The target was a ferritin-like protein from Rhizobium.

Target sequence: MTLVTVASCPAYQELLKKAGSVVANHFVAAYSNRMSIDETPAEMVARHVLEGERHLANQTALIERLRRMGLPTEGAEKFLERFYLLQAQHEEHMHRMSEECELGLRDKQGNLLPRHQP

Starting binder: MSIEELYELAYEAYEAWVDEIQNADDPEEVLEIYEEHEDEIFEAEDELIEASREFLEEERRRARRR

Modelled complex:
């Protein structure tokens, strides 16, 4: 159950405690919308690459802001390392999907095609 | 939980956290918000990294069965 899964997530519970229902409702609505739409595999992979790029930019800006305020940055720098790892995974997934399309294993939407030979 | 569900949960949580930080002007408030959620969001990112690596390996095995 999508709502049950979100409700049990520790990050969601912490958002409720700090941000209140407006932020938590955005989280649930965004999560439920992505789960219920007819996004193609190609669109999903592209979205992950774009989201990762946005998060790298956001985290870099956060580190700079913390420095300007005289606040510690070590934790935020560890997050940045995590996002570089995730971005590498997103880009690997996109490159492999592109290769599989070129090989005729996937259609233009990224769906696996049926096999004609066993 | 599927890899897509993990991405949605982790990235939406991160985005909400950063948005709250960005809307705070006072350094004391910024630090408070940052520290309140840091551990949980960091754990979610670690879970995502491991799950994504496993997913990519399984996709490679699936392609190799040909």
């Amino acid at each position: 159950m999508t709502l049950v899964t979100v409700a049990s997530c520790p990050a969601y519970q912490e958002l409720l405690k700090k941000a209140g229902s407006v932020v938590a409702n955005h989280f649930v609505a965004a999560y439920s919308n992505r789960m219920s739409i007819d996004e193609t595999p190609a669109e999903m992979v592209a979205r992950h690459v774009l989201e990762g790029e946005r998060h790298l930019a956001n985290q870099t800006a956060l580190i700079e802001r913390l420095r300007r305020m005289g606040l510690p940055t070590e934790g935020a720098e560890k997050f940045l390392e995590r996002f570089y790892l995730l971005q590498a995974q997103h880009e690997e997934h996109m490159h492999r999907m592109s290769e599989e399309c070129e090989l005729g294993l996937r259609d233009k939407q990224g769906n696996l095609l049926p096999r004609h030979q066993p | 939980m599927s890899i897509e569900e993990l991405y949605e949960l982790a990235y939406e949580a991160y985005e909400a956290w950063v948005d709250e930080i960005q809307n705070a002007d006072d350094p004391e408030e910024v630090l408070e918000i940052y520290e309140e959620h840091e551990d949980e969001i960091f754990e979610a990112e670690d879970e995502l990294i491991e799950a994504s690596r496993e997913f990519l390996e399984e996709e490679r095995r699936r392609a190799r069965r040909r």

All structures, and all gains, losses and neutral effects, are computational estimates rather than measurements.

## Design 1

The starting binder received I49L, S52N, L56Q and R65G. On helix 2, I49 had touched target R82, L85, L86 and Q89, S52 had hydrogen-bonded to Q89, and L56 had contacted Q89, H93 and R96. Binder loop residue R65 had no stable partner.

The combination outperformed the start in silico and became the working design. L49 shifted its packing from target R82 to Q89, N52 added packing against Q89, and Q56 hydrogen-bonded to R96 and the Q89 backbone. Amides may suit this polar patch, although no substitution was isolated.

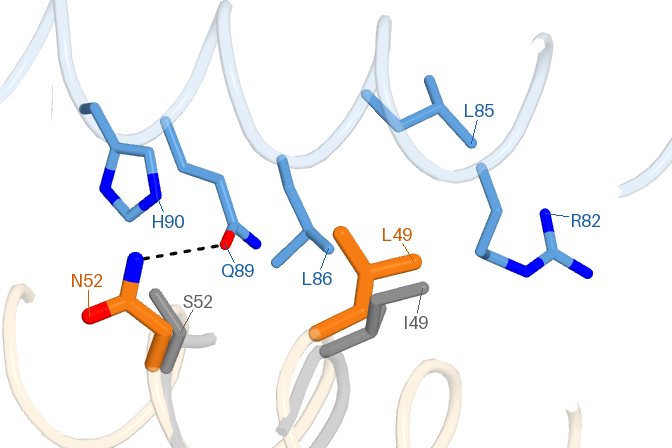
I49L and S52N by target R82, L85, L86, Q89 and H90, with old side chains gray, new ones orange and target residues blue. In every panel, a dashed line is a polar contact in that particular model; the text goes by what most predictions agree on, which may be fewer bonds.

## Design 2

L48V shortened a helix 2 residue resting against target L86. It was predicted to be advantageous and joined the working design. Valine kept that hydrophobic contact, while binder Y11 lost its hydrogen bond to target H90. The contacts did not explain the gain.

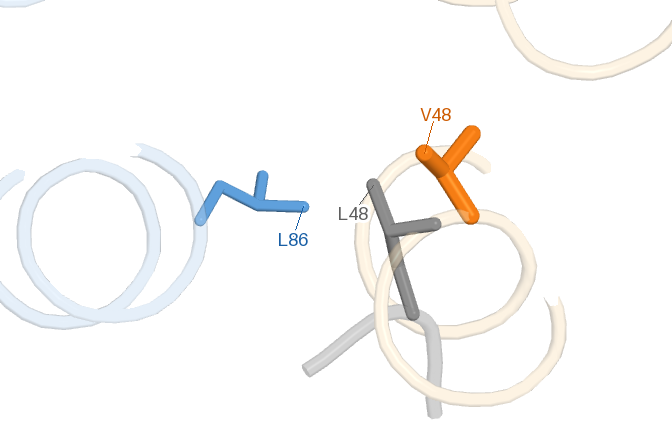
L48V beside target L86.

## Design 3

E12K, W17A, Y34F and A63Y came together. On helix 1, E12 had touched target F27, and W17 target F79. On helix 2, Y34 had packed against target L62 and A76, hydrogen-bonding to the latter's backbone, while A63 only grazed the target.

This design underperformed severely in silico. The binder shifted, K12 lay near the likewise positive target R47, A17 scarcely reached F79, and F34 lacked the hydrogen bond. Repulsion and lost anchoring may both have contributed.

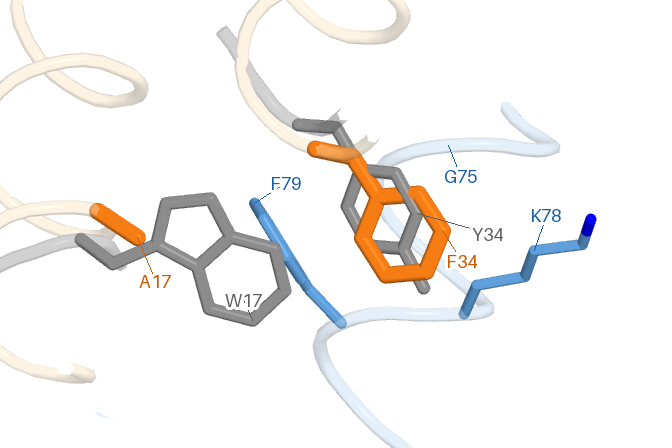
Y34F and W17A near target G75, K78 and F79, with the old binder overlaid on the new pose.

## Design 4

E15Q neutralized a helix 1 residue that had salt-bridged to target R54 and hydrogen-bonded to H55. It was predicted to be tolerated, without gain, and was not retained. Glutamine hydrogen-bonded to target H55 and N58, perhaps offsetting the lost bridge.

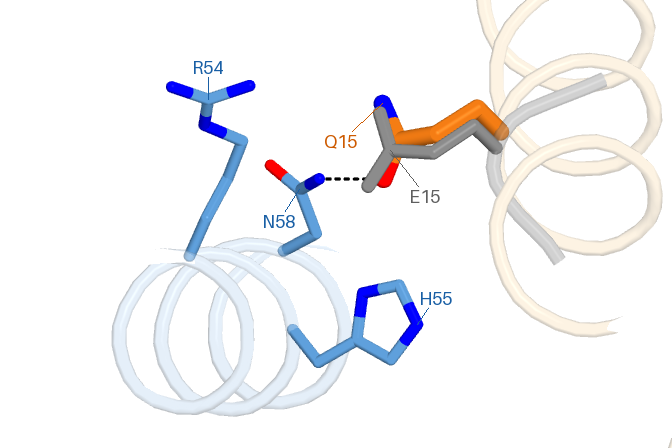
E15Q with target R54, H55 and N58.

## Design 5

R62P replaced a residue late in helix 2 that had brushed target L112. The variant underperformed the working design in silico. Proline made no lasting contact, and binder E59 lost its salt bridge to target R106. Lacking a backbone amide hydrogen, proline probably disturbed the helix.

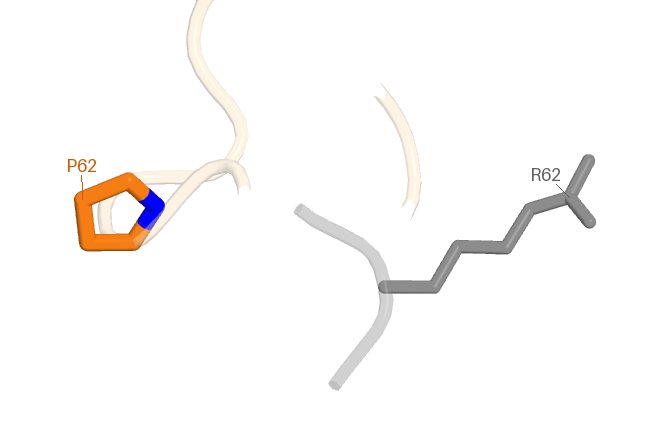
R62P, with the old binder overlaid on the new pose and no target residue close enough to draw.

## Design 6

The substitutions were E4R, E5Q, E38N and I41L. On helix 1, E4 had contacted target M44, R47 and H48, and E5 target Y31. On helix 2, E38 and I41 had touched target F79, with I41 also reaching L15.

The predicted effect was neutral, so the working design stood. R4 hydrogen-bonded to the backbone of target R34, M35 and I37, possibly balancing the lost R47 salt bridge and thinner packing at the other sites.

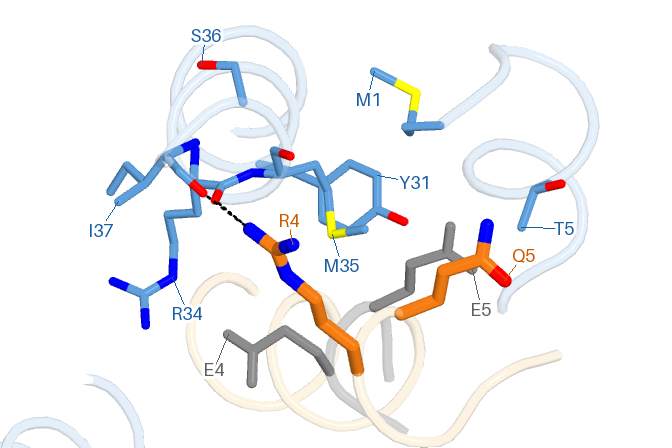
E4R and E5Q near target Y31, R34, M35 and I37.

## Design 7

This design combined E5V, Y7E, E12W and R60Y. Binder E5 and E12 had touched target Y31 and F27, respectively. Y7, on helix 1, had packed against target H48 and H90 and hydrogen-bonded to E51, while R60, on helix 2, had salt-bridged to target E92.

The set was predicted to be damaging. Although W12 spread across target H26, F27 and A30, the bonds to E51 and E92 disappeared. Those losses, or an acid placed near target E51, may have outweighed the added packing.

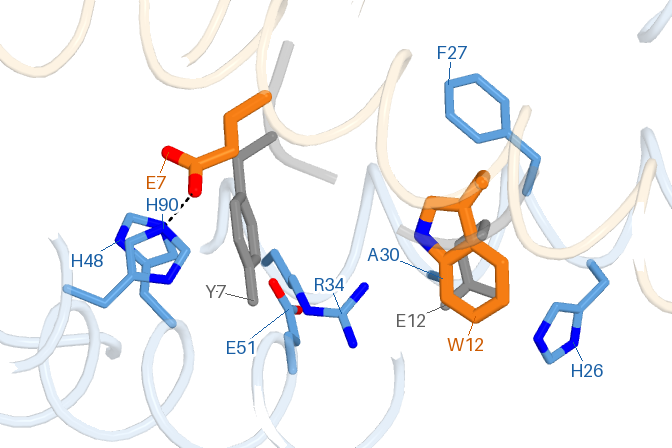
Y7E and E12W among target H26, F27, A30, H48, E51 and H90.

## Design 8

Y11N, E12L, P27W and Q56H spanned both helices. Y11 had leaned on target E51 and H55, E12 on F27, and P27 on M69 and L71; Q56 had engaged target Q89, H93 and R96.

In silico, the combination underperformed by a wide margin. No reliable binding arrangement emerged, so the cause remained uncertain. Losing the Y11 ring or crowding the start of helix 2 were possibilities.

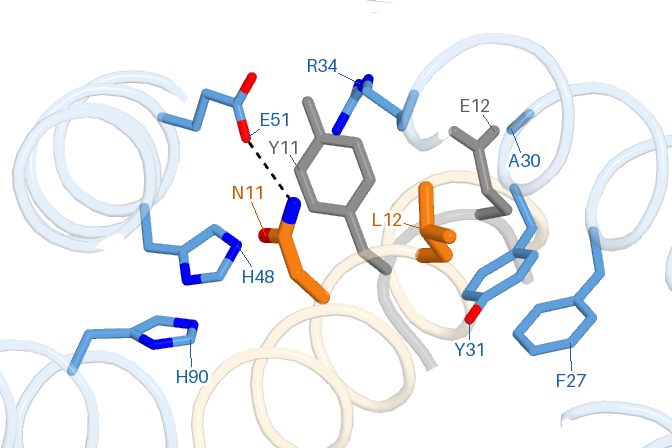
Y11N and E12L with target F27, Y31, R34, H48 and E51.

## Design 9

Y14W enlarged a helix 1 residue that had nestled against target H55, Q59, F79 and F83, hydrogen-bonding to both the side chain and backbone of Q59. The prediction was that it would be damaging. Tryptophan reached target N58 but lost F79 and the backbone bond, and binder E8 lost its bridge to target R47. The larger ring probably fitted less well.

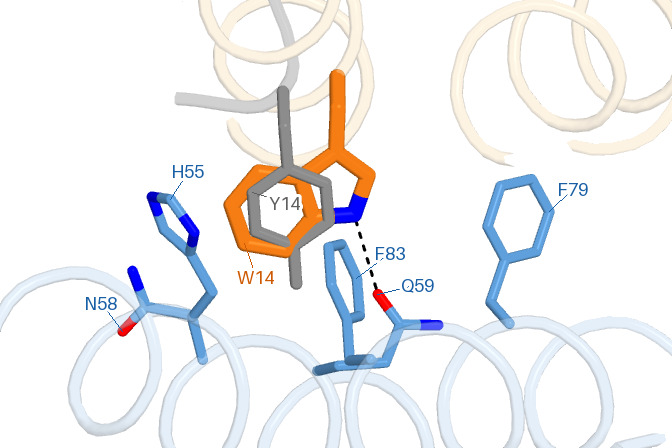
Y14W among target H55, N58, Q59, F79 and F83.

## Design 10

Y14W was combined with H37K, F42L and G65R. Y14 had occupied the site around target Q59. On helix 2, H37 had skimmed target K18, and F42 had covered K78, F79 and R82; binder G65 had no regular contact.

The result underperformed in silico. The binder moved, W14 again lacked the backbone bond, and L42 lost target K78. Y14W may have sufficed to explain the decline.

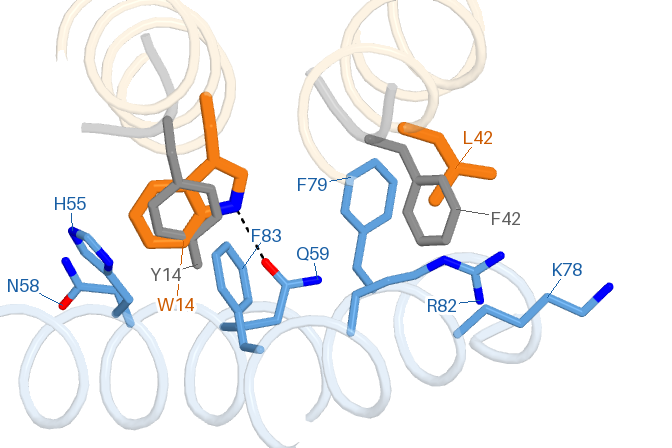
Y14W and F42L near target H55, Q59, K78, F79, R82 and F83.

## Design 11

E12L alone replaced the glutamate lying against target F27. It matched the working design in silico and was set aside. Leucine touched target F27, A30, Y31 and R34 without evident benefit, suggesting that it had not by itself caused the collapse of design 8.

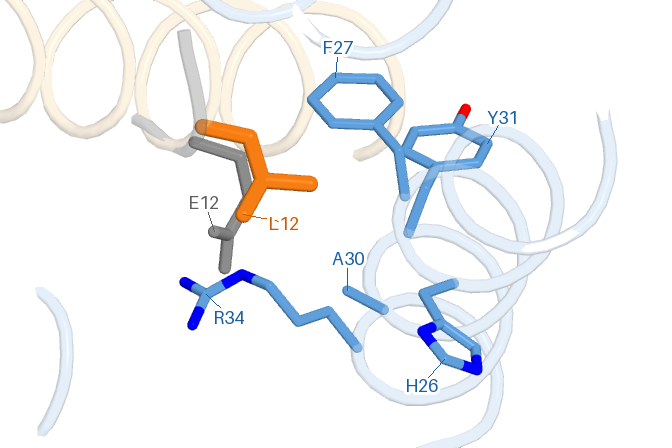
E12L beside target F27, A30, Y31 and R34.

## Design 12

E5M altered the helix 1 residue touching target Y31. Predicted to be tolerated, it left the working design in place. Methionine additionally reached target C9, but this packing may have been too peripheral to matter.

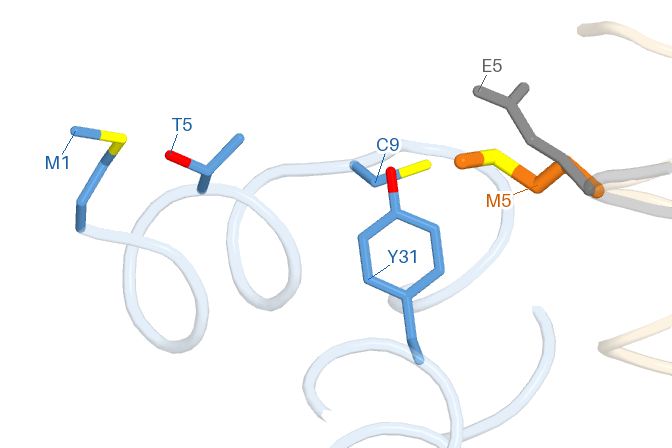
E5M near target C9 and Y31.

## Design 13

R62Q changed the arginine that had grazed target L112. Computed performance stayed level, and it was not adopted. Glutamine kept the faint contact, suggesting that the R62P penalty came from proline rather than lost charge.

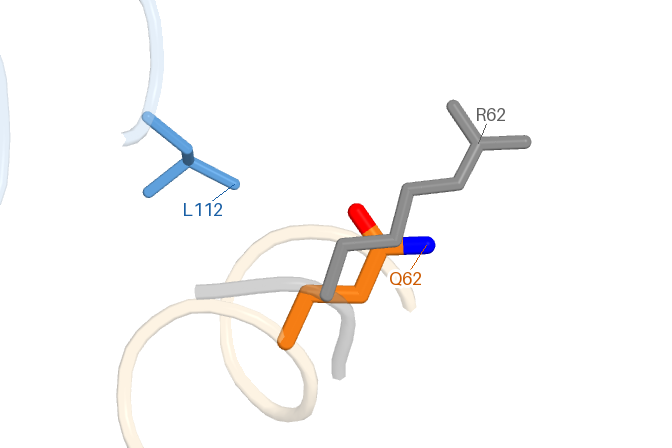
R62Q beside target L112.

## Design 14

Y7H exchanged the ring contacting target H48, E51 and H90. It was predicted to be neutral and was not kept. Histidine lost H90 but preserved the H48 packing and E51 hydrogen bond, which may have been the more useful interactions.

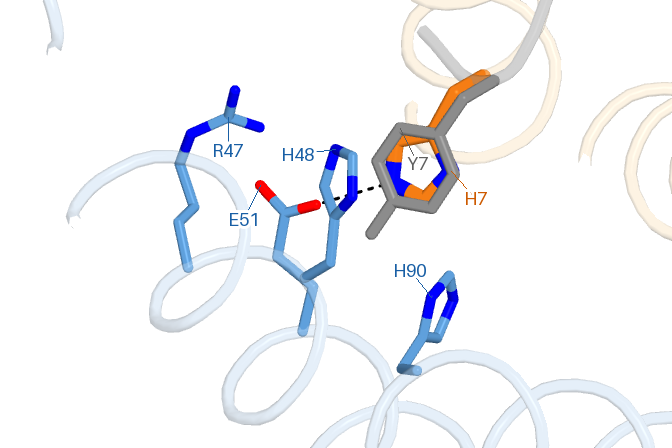
Y7H with target R47, H48, E51 and H90.

## Design 15

D46E lengthened the helix 2 acid paired with target R82. The variant performed comparably in silico, leaving the working design unchanged. The salt bridge persisted, so either length apparently served.

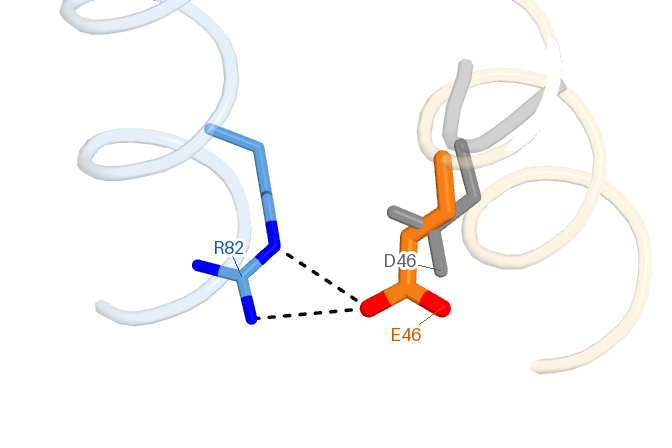
D46E beside target R82.

## Design 16

E5W, Q22W, L31F and A63T were introduced. E5 had touched target Y31, and L31, on helix 2, target L71. Near the helix ends, Q22 had brushed target R65, and A63 target E100, L105 and L112.

The set was predicted to be tolerated but was not carried forward. W5 added target F27, W22 lay against A61 and R65, and F31 added P72. Extra bulk at these edges seemingly offered little.

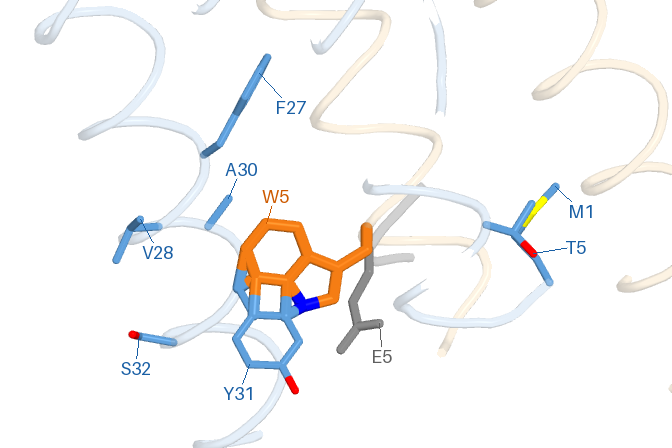
E5W near target F27 and Y31.

## What the predictions favored

Design 2 was best overall, outperforming the start in silico with L48V, I49L, S52N, L56Q and R65G. Its interface was modelled with confidence.

Final binder: MSIEELYELAYEAYEAWVDEIQNADDPEEVLEIYEEHEDEIFEAEDEVLEANREFQEEERRRARGR

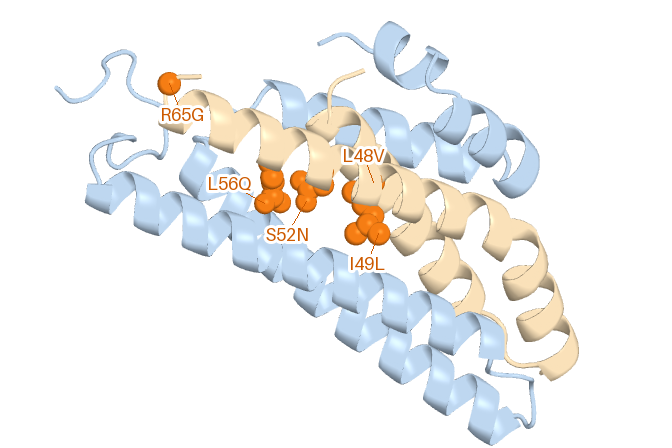
The final complex, with the target pale blue, the binder pale orange and substituted side chains as orange spheres.

On binder helix 1, the predictions favored tyrosine over tryptophan at 14, facing target Q59, and a hydrogen-bonding ring at 7, facing target H48 and E51. Binder Y11, W17, Y34 and F42 supplied further aromatic packing, although none was tested alone.

On helix 2, the favored pattern was either acid at 46 opposite target R82, valine at 48 and leucine at 49 against target L86, and amides at 52 and 56 near target Q89 and R96. The residues at 49, 52 and 56 were supported only as a group.

Extra hydrophobic contact at binder positions 5 and 12 brought no predicted gain. The predictions argued against proline at 62 and, less certainly, against an acid at 7, lysine at 12, or removing the rings at 11 and 17 or the hydroxyl at 34.